# Mutational analysis of a minibinder against acyl carrier protein

The target is acyl carrier protein from Comamonadaceae.

Target sequence: MPAFVRAFTDLLAAGALWISRPGIRAPGPFRGRPCQGRAWRRAFPHAGKEEIRDFLDMFAGSFLLHAGERLRFAPEDRILDVYAARYPRKGGLGVDAMELEVLALETRGRYGVDLEAIWSEHLTLGELFAACRSGERLPPR

Starting binder sequence: NKKEKLELIEEILEIISEIIDKLVKSDDKEEQKKYKKQLLDIYEEYKNDEDIKYIVKAFILHKLRPKLRKKEEKQ

Computed backbone of the complex, before any changes:
């Protein structure tokens, strides 16, 4: 057994990961932005506060962002821009899209929306949230 | 119980670590796609346990990124 795996598991047993749930800061241009909650309420005046929060938690979680970063993102933000800001130097491996694949899985699992079916390089967080709210579900595979 | 859950997590992380090692060493895009799918399948298998799901996701993303960056720098 690799020593790294045991050390990581020992930290779990001590509860360090349960309590902190470590995550990273929002990438470059999004880091340090003021809270975007007002922008979300303006764009979706009839959406519940928890509804917006749960969606943004899904998005932030798919990128392994710290929980406090969810309101760094506005409805106008393009998902691909967030991904590109995270990886400004492309690695050339397909694994650099793992966050988008996780997002696709979470979007289908939580909202029944097929991210691939609505995807474009210009897709915004607001557009994805609108799709999730409408209940436009795709047929089961 | 807590002890059994930690033993399960340890086993899962060992499997993931092996898959990540194969993925980083591979130069074949179809092989890379196969290993990426294996990692995503493991992540989805635990979607109903938020703690295991989080740990698996965090380990995959945290462990893989530094190895990809080092491989890039050799280019």
């Amino acid at each position: 057994m690799p020593a790294f795996v045991r050390a990581f598991t020992d930290l779990l047993a001590a509860g360090a990961l349960w309590i902190s749930r470590p995550g990273i800061r929002a990438p470059g241009p999004f880091r340090g932005r003021p809270c975007q909650g007002r922008a979300w309420r303006r764009a979706f005046p009839h959406a519940g506060k928890e509804e917006i929060r749960d969606f943004l938690d899904m998005f932030a979680g798919s990128f392994l962002l710290h929980a406090g970063e969810r309101l760094r993102f506005a409805p106008e933000d393009r998902i691909l821009d967030v991904y590109a800001a995270r990886y400004p130097r492309k690695g050339g491996l397909g694994v650099d899209a793992m966050e988008l694949e996780v997002l696709a899985l979470e979007t289908r699992g939580r909202y029944g929306v097929d991210l691939e079916a609505i995807w474009s390089e210009h897709l915004t967080l607001g557009e994805l949230f609108a799709a999730c709210r409408s209940g436009e579900r795709l047929p089961p595979r | 119980n807590k002890k059994e859950k930690l033993e399960l997590i340890e086993e899962i992380l060992e499997i993931i670590s092996e898959i990540i090692d194969k993925l980083v060493k591979s130069d074949d895009k179809e092989e890379q796609k196969k290993y990426k799918k294996q990692l995503l399948d493991i992540y989805e298998e635990y979607k109903n346990d938020e703690d295991i799901k989080y740990i698996v996701k965090a380990f995959i993303l945290h462990k893989l990124r530094p190895k990809l960056r080092k491989k890039e720098e050799k280019q």

All structures and binding effects are computed predictions, and none is measured.

## 1. L13P/R65L

Binder L13 contacts target F8, while binder R65 rests against target Y87, near the like-charged R86. With L13P/R65L, predicted binding suffers. No reliable complex emerges. Proline may disrupt helix 1, but its effect cannot be separated from the loss of arginine.

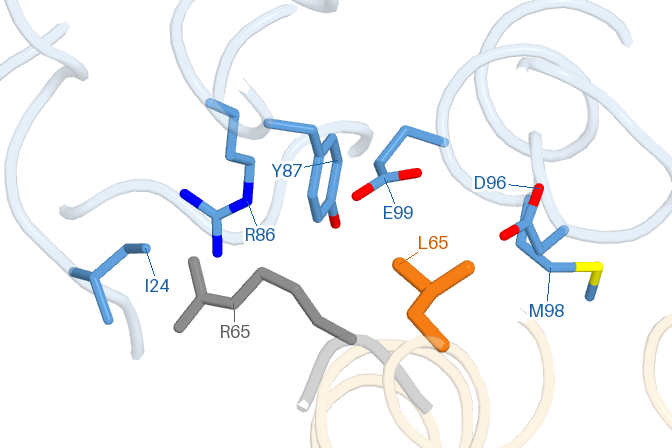
R65L near target R86, Y87, D96 and E99, with the old side chain gray, the new one orange and target residues blue. The close-ups each come from a single predicted structure, whose polar contacts are dashed; some don't hold up in repeat predictions, and the text doesn't count them.

## 2. Y43A

Binder Y43, in helix 2, touches target V102 and hydrogen-bonds to E106. The Y43A change is predicted to hurt binding. The mutant cannot be placed with confidence, probably because alanine supplies neither the ring's packing surface nor its hydroxyl.

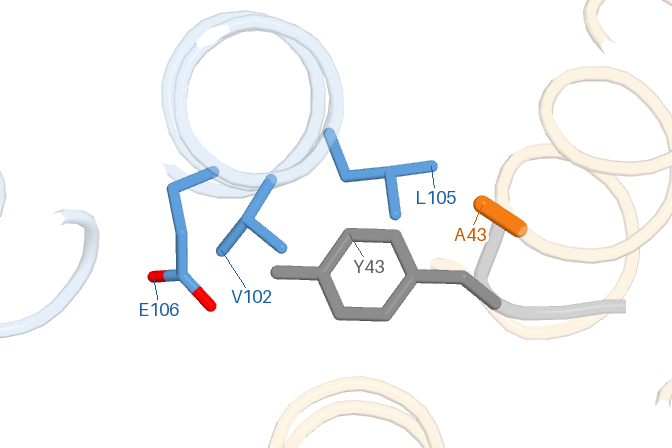
Y43A beside target V102, L105 and E106.

## 3. L23N/K36Y/L40V

Binder L23 grazes target V95. Binder K36 and L40 both contact target M98 and E101, with the lysine forming a salt bridge to E101. The computed verdict on L23N/K36Y/L40V is detrimental. The binding mode becomes uncertain, possibly through combined losses of charge pairing and nonpolar surface.

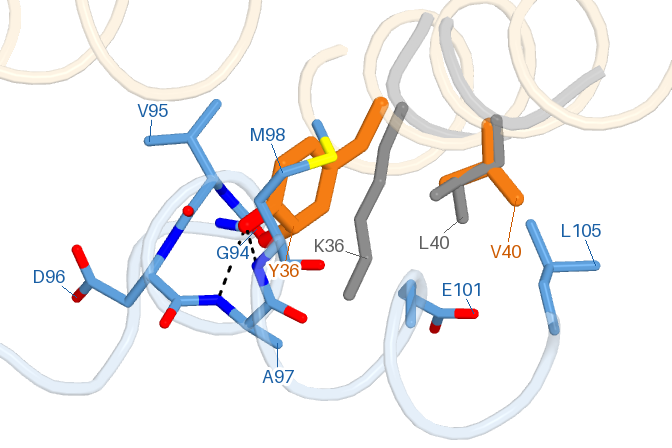
K36Y and L40V near target V95, M98, E101 and L105.

## 4. L61Y

Binder L61, in helix 3, sits against target L64, M98 and E99. With L61Y, predicted binding improves greatly, and this mutant becomes the parent sequence. Tyrosine keeps those contacts, reaches target V102 and hydrogen-bonds to the backbone of S62. Its ring probably fills the site better while its hydroxyl anchors it.

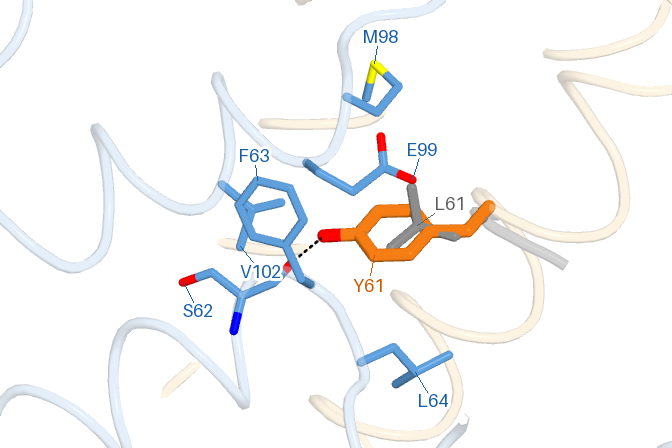
L61Y among target S62, L64, M98, E99 and V102.

## 5. K36R/K53L

Binder K36 and K53 form salt bridges with target E101 and E106, respectively, although K53 also lies near target R110. The K36R/K53L change severely hurts modelled binding. No dependable arrangement is found. Leucine cannot pair with glutamate, and arginine may fit poorly despite retaining the charge.

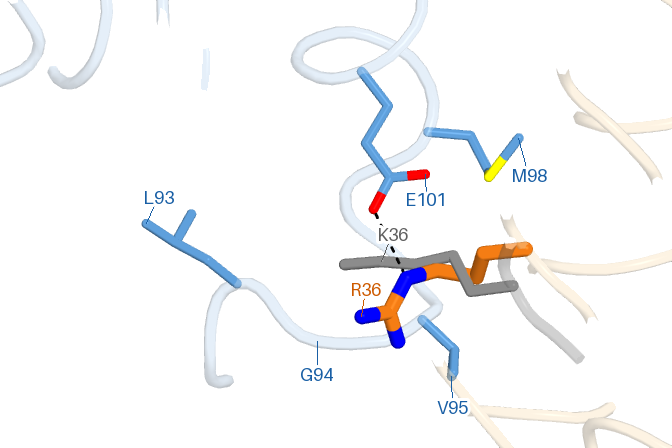
K36R near target V95, M98 and E101.

## 6. K57S

Binder K57, in helix 3, hydrogen-bonds to the backbone of target G61. The K57S mutant is predicted to be detrimental to binding. Serine touches target L64 instead, and the binder shifts, gaining polar contacts with target R6 and D10 while binder L6 loses packing. Serine is probably too short to maintain the backbone bond.

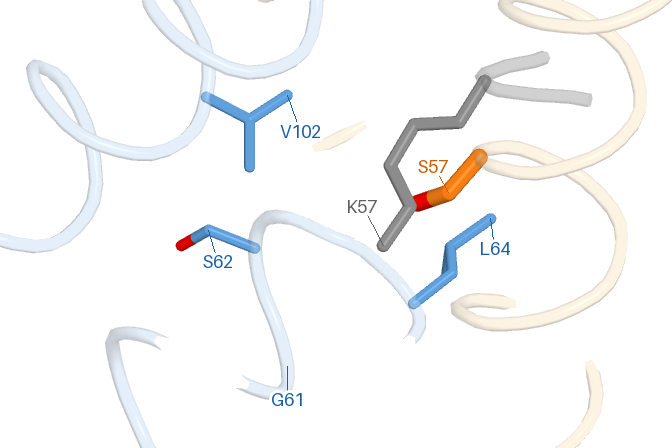
K57S beside target G61, S62 and L64.

## 7. K5L

Binder K5, in helix 1, lies against target W18. With K5L, predicted binding suffers greatly. The complex is no longer reliably modelled. Leucine can ordinarily pack against tryptophan, so this contact does not explain the loss.

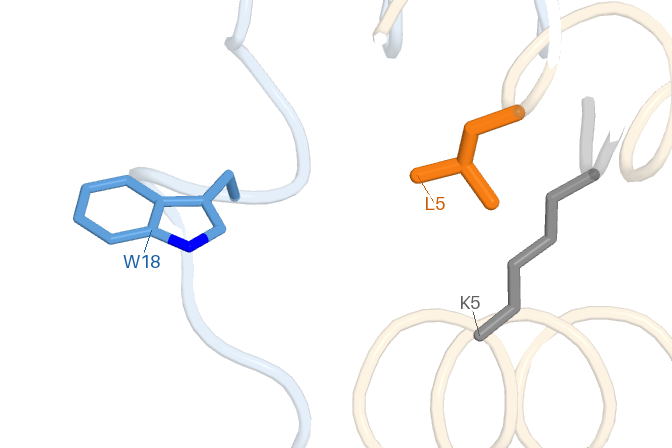
K5L beside target W18.

## 8. L13T/E44M

Binder L13 contacts target F8, and binder E44 only brushes target L105. The L13T/E44M change is expected to hurt binding. Methionine settles against L105, but threonine has no stable partner, and binder L6 loses target L12, A13 and W18. Threonine's low helix propensity may contribute, although neither mutation is tested alone.

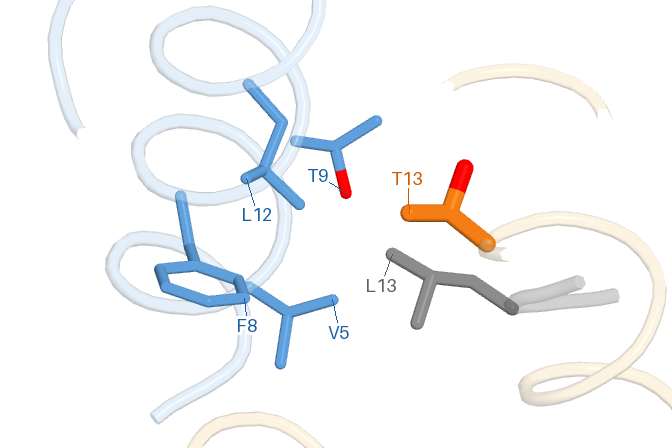
L13T near target V5, F8, T9 and L12.

## 9. D21E/L23M/Y61F

Binder D21 has no persistent contact, L23 touches target V95, and Y61 bonds to the backbone of target S62. For D21E/L23M/Y61F, the predicted effect is detrimental. Glutamate remains unengaged and methionine only skims V95. Phenylalanine preserves the ring's packing but lacks the hydrogen bond, a plausible though unisolated cause.

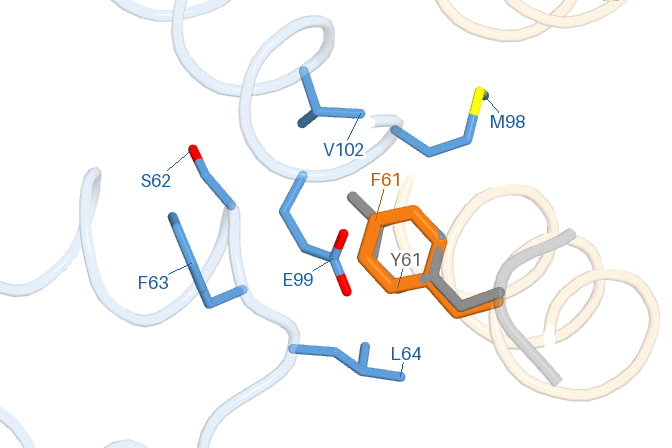
Y61F among target S62, F63, L64, M98 and V102.

## 10. E50D/Y61N

Binder E50 makes marginal contact with target R21, while binder Y61 lies among target L64, M98, E99 and V102. With E50D/Y61N, computed binding suffers severely. The binder finds no convincing placement, perhaps because asparagine is too small and polar to replace the ring.

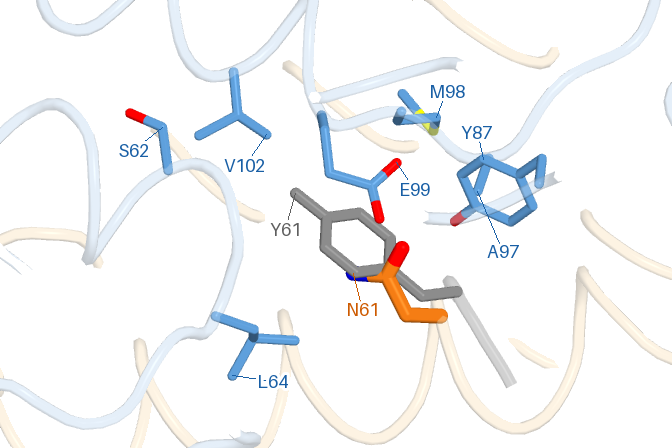
Y61N near target S62, L64, M98 and E99.

## 11. K5V/Y61W

Binder K5 touches target W18, and binder Y61 occupies the site beside target S62 and L64. The K5V/Y61W change greatly hurts predicted binding. New contacts cannot be assigned reliably. Tryptophan may be too bulky, but K5L alone also fares badly, so either mutation could be responsible.

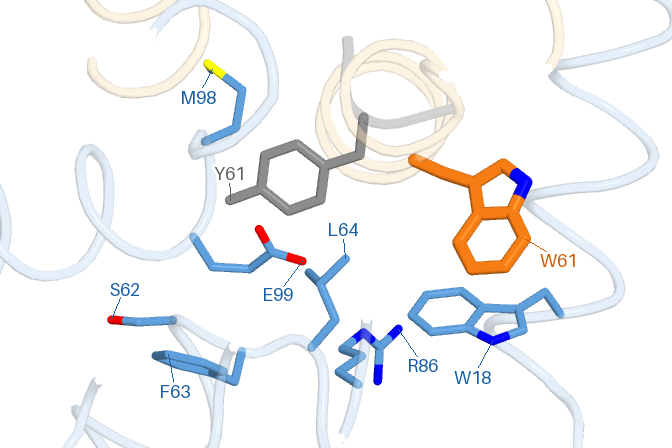
Y61W with target S62, L64, R86, M98 and E99.

## 12. K2T/Y43W

Binder K2 has no stable partner, whereas Y43 contacts target V102 and L105 and hydrogen-bonds to E106. The computed verdict on K2T/Y43W is strongly detrimental. No well-defined complex results. Together with Y43A, this suggests that the site suits tyrosine's size and hydroxyl, although K2T may contribute.

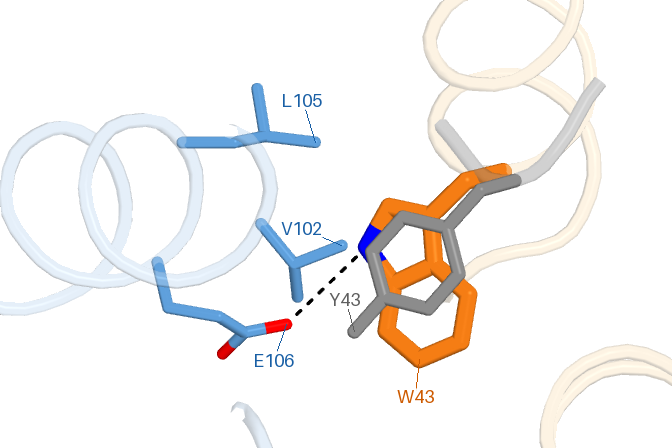
Y43W beside target V102, L105 and E106.

## 13. Y61S

Binder Y61 links the backbone of target S62 to the surface around M98 and V102. With Y61S, predicted binding falls sharply. Serine hydrogen-bonds to target R86 but retains none of the ring's packing. This single mutation suggests that a hydroxyl is insufficient without the ring that positions it.

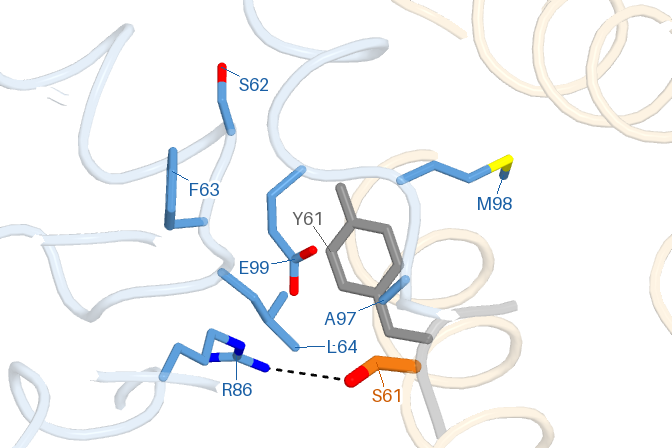
Y61S near target S62, L64, R86 and M98.

## 14. F59Y/Y61P/E72R

In helix 3, binder F59 contacts target F4 and V5, Y61 bonds to target S62, and E72 has no lasting contact. The F59Y/Y61P/E72R change is predicted to hurt binding greatly. The binder moves, bringing tyrosine to target A13 and L17, proline to A97 and arginine near the like-charged R89. Helix distortion, loss of the ring at position 61 and repulsion may all contribute.

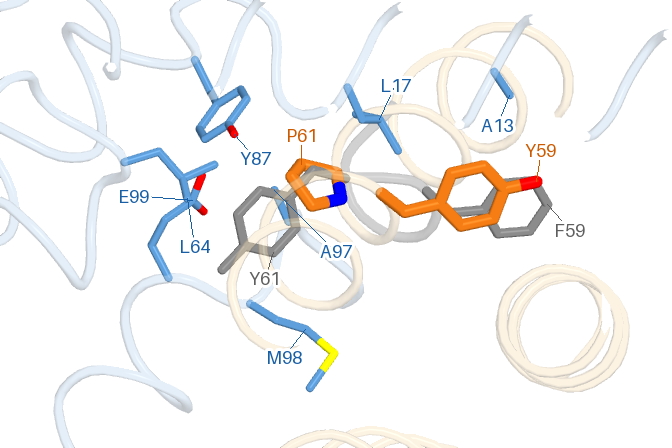
Y61P and F59Y with target A13, L17, L64 and A97.

## 15. L13D/L23M

In helix 1, binder L13 and L23 touch target F8 and V95, respectively. The predicted effect of L13D/L23M is beneficial, and both mutations enter the parent sequence. Aspartate makes no stable contact, methionine retains V95, and binder Y43 and E44 gain packing against target E106 and L105. The leucine contact with F8 thus appears dispensable. Similar helix 2 gains occur in mutant 8, so the contacts do not readily explain the improvement.

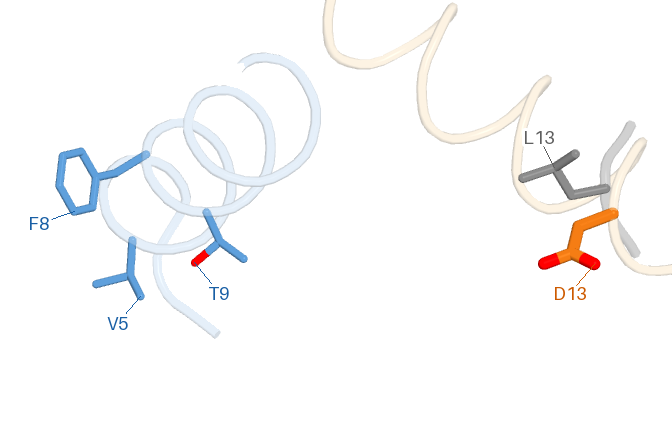
L13D near target V5, F8 and T9.

## 16. K2L/Y46N/A58V

Binder K2 and Y46 lack persistent contacts, and A58 scarcely reaches target L64. With K2L/Y46N/A58V, modelled binding improves, and this mutant becomes the parent sequence. The binder shifts, with leucine meeting target L12 and A13, valine meeting target F4 and L64, and asparagine remaining unengaged. Added hydrophobic packing is a likely reason, though no single mutation can be credited.

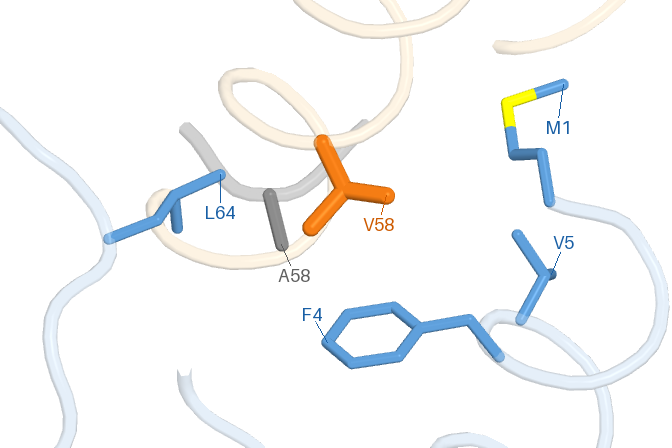
A58V among target M1, F4, V5 and L64.

## 17. E7K/E14P/K47A

Binder E7 and E14, in helix 1, and K47, in a loop, have no stable target partners. The E7K/E14P/K47A change severely hurts predicted binding. The replacements also lack partners, but binder Y54 and I55 exchange contacts with target F4 and V5 for L17. The effect is probably indirect, perhaps through proline distorting helix 1.

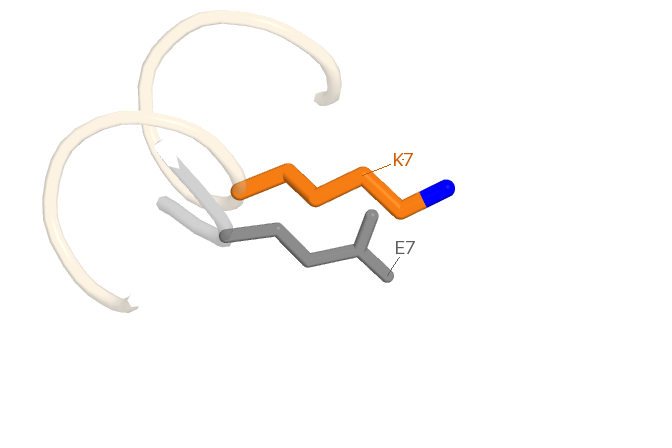
E7K, with no target residue close enough to be drawn.

## Best design and interface preferences

The best design is mutant 16, which carries K2L/L13D/L23M/Y46N/A58V/L61Y. It has a confidently modelled interface and is predicted to bind far better than the starting binder.

Final binder sequence: NLKEKLELIEEIDEIISEIIDKMVKSDDKEEQKKYKKQLLDIYEENKNDEDIKYIVKVFIYHKLRPKLRKKEEKQ

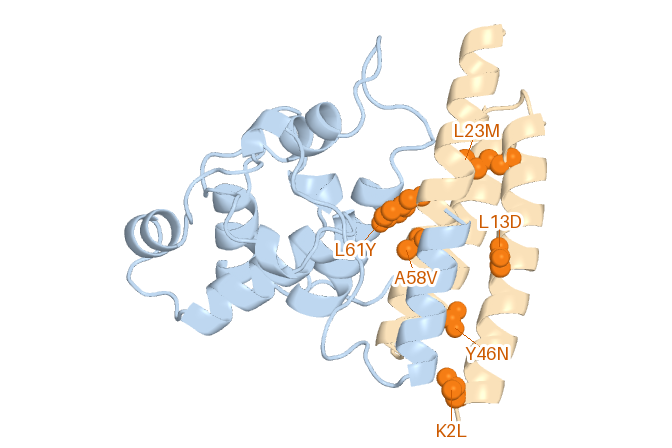
The final complex, with the target pale blue, the binder pale orange and side chains that differ from the start as orange spheres.

The predictions most clearly favor tyrosine at binder position 61, where it covers target L64, M98 and V102 and bonds to the S62 backbone. They also favor tyrosine at 43, which combines packing with a hydrogen bond to target E106, and a long hydrogen-bond donor, lysine, at 57 to reach target G61. Lysine at 5 is preferred to leucine for unclear reasons.

With less certainty, because the mutations occur in groups, the predictions favor lysines at binder positions 36 and 53 opposite target E101 and E106, and nonpolar side chains at 2, 40 and 58. Binder R65, which pairs with target D96 and E99 in the final model, also appears worth keeping. They disfavor replacing either interface tyrosine, removing these salt bridges or placing proline within a helix, even at a position that does not touch the target.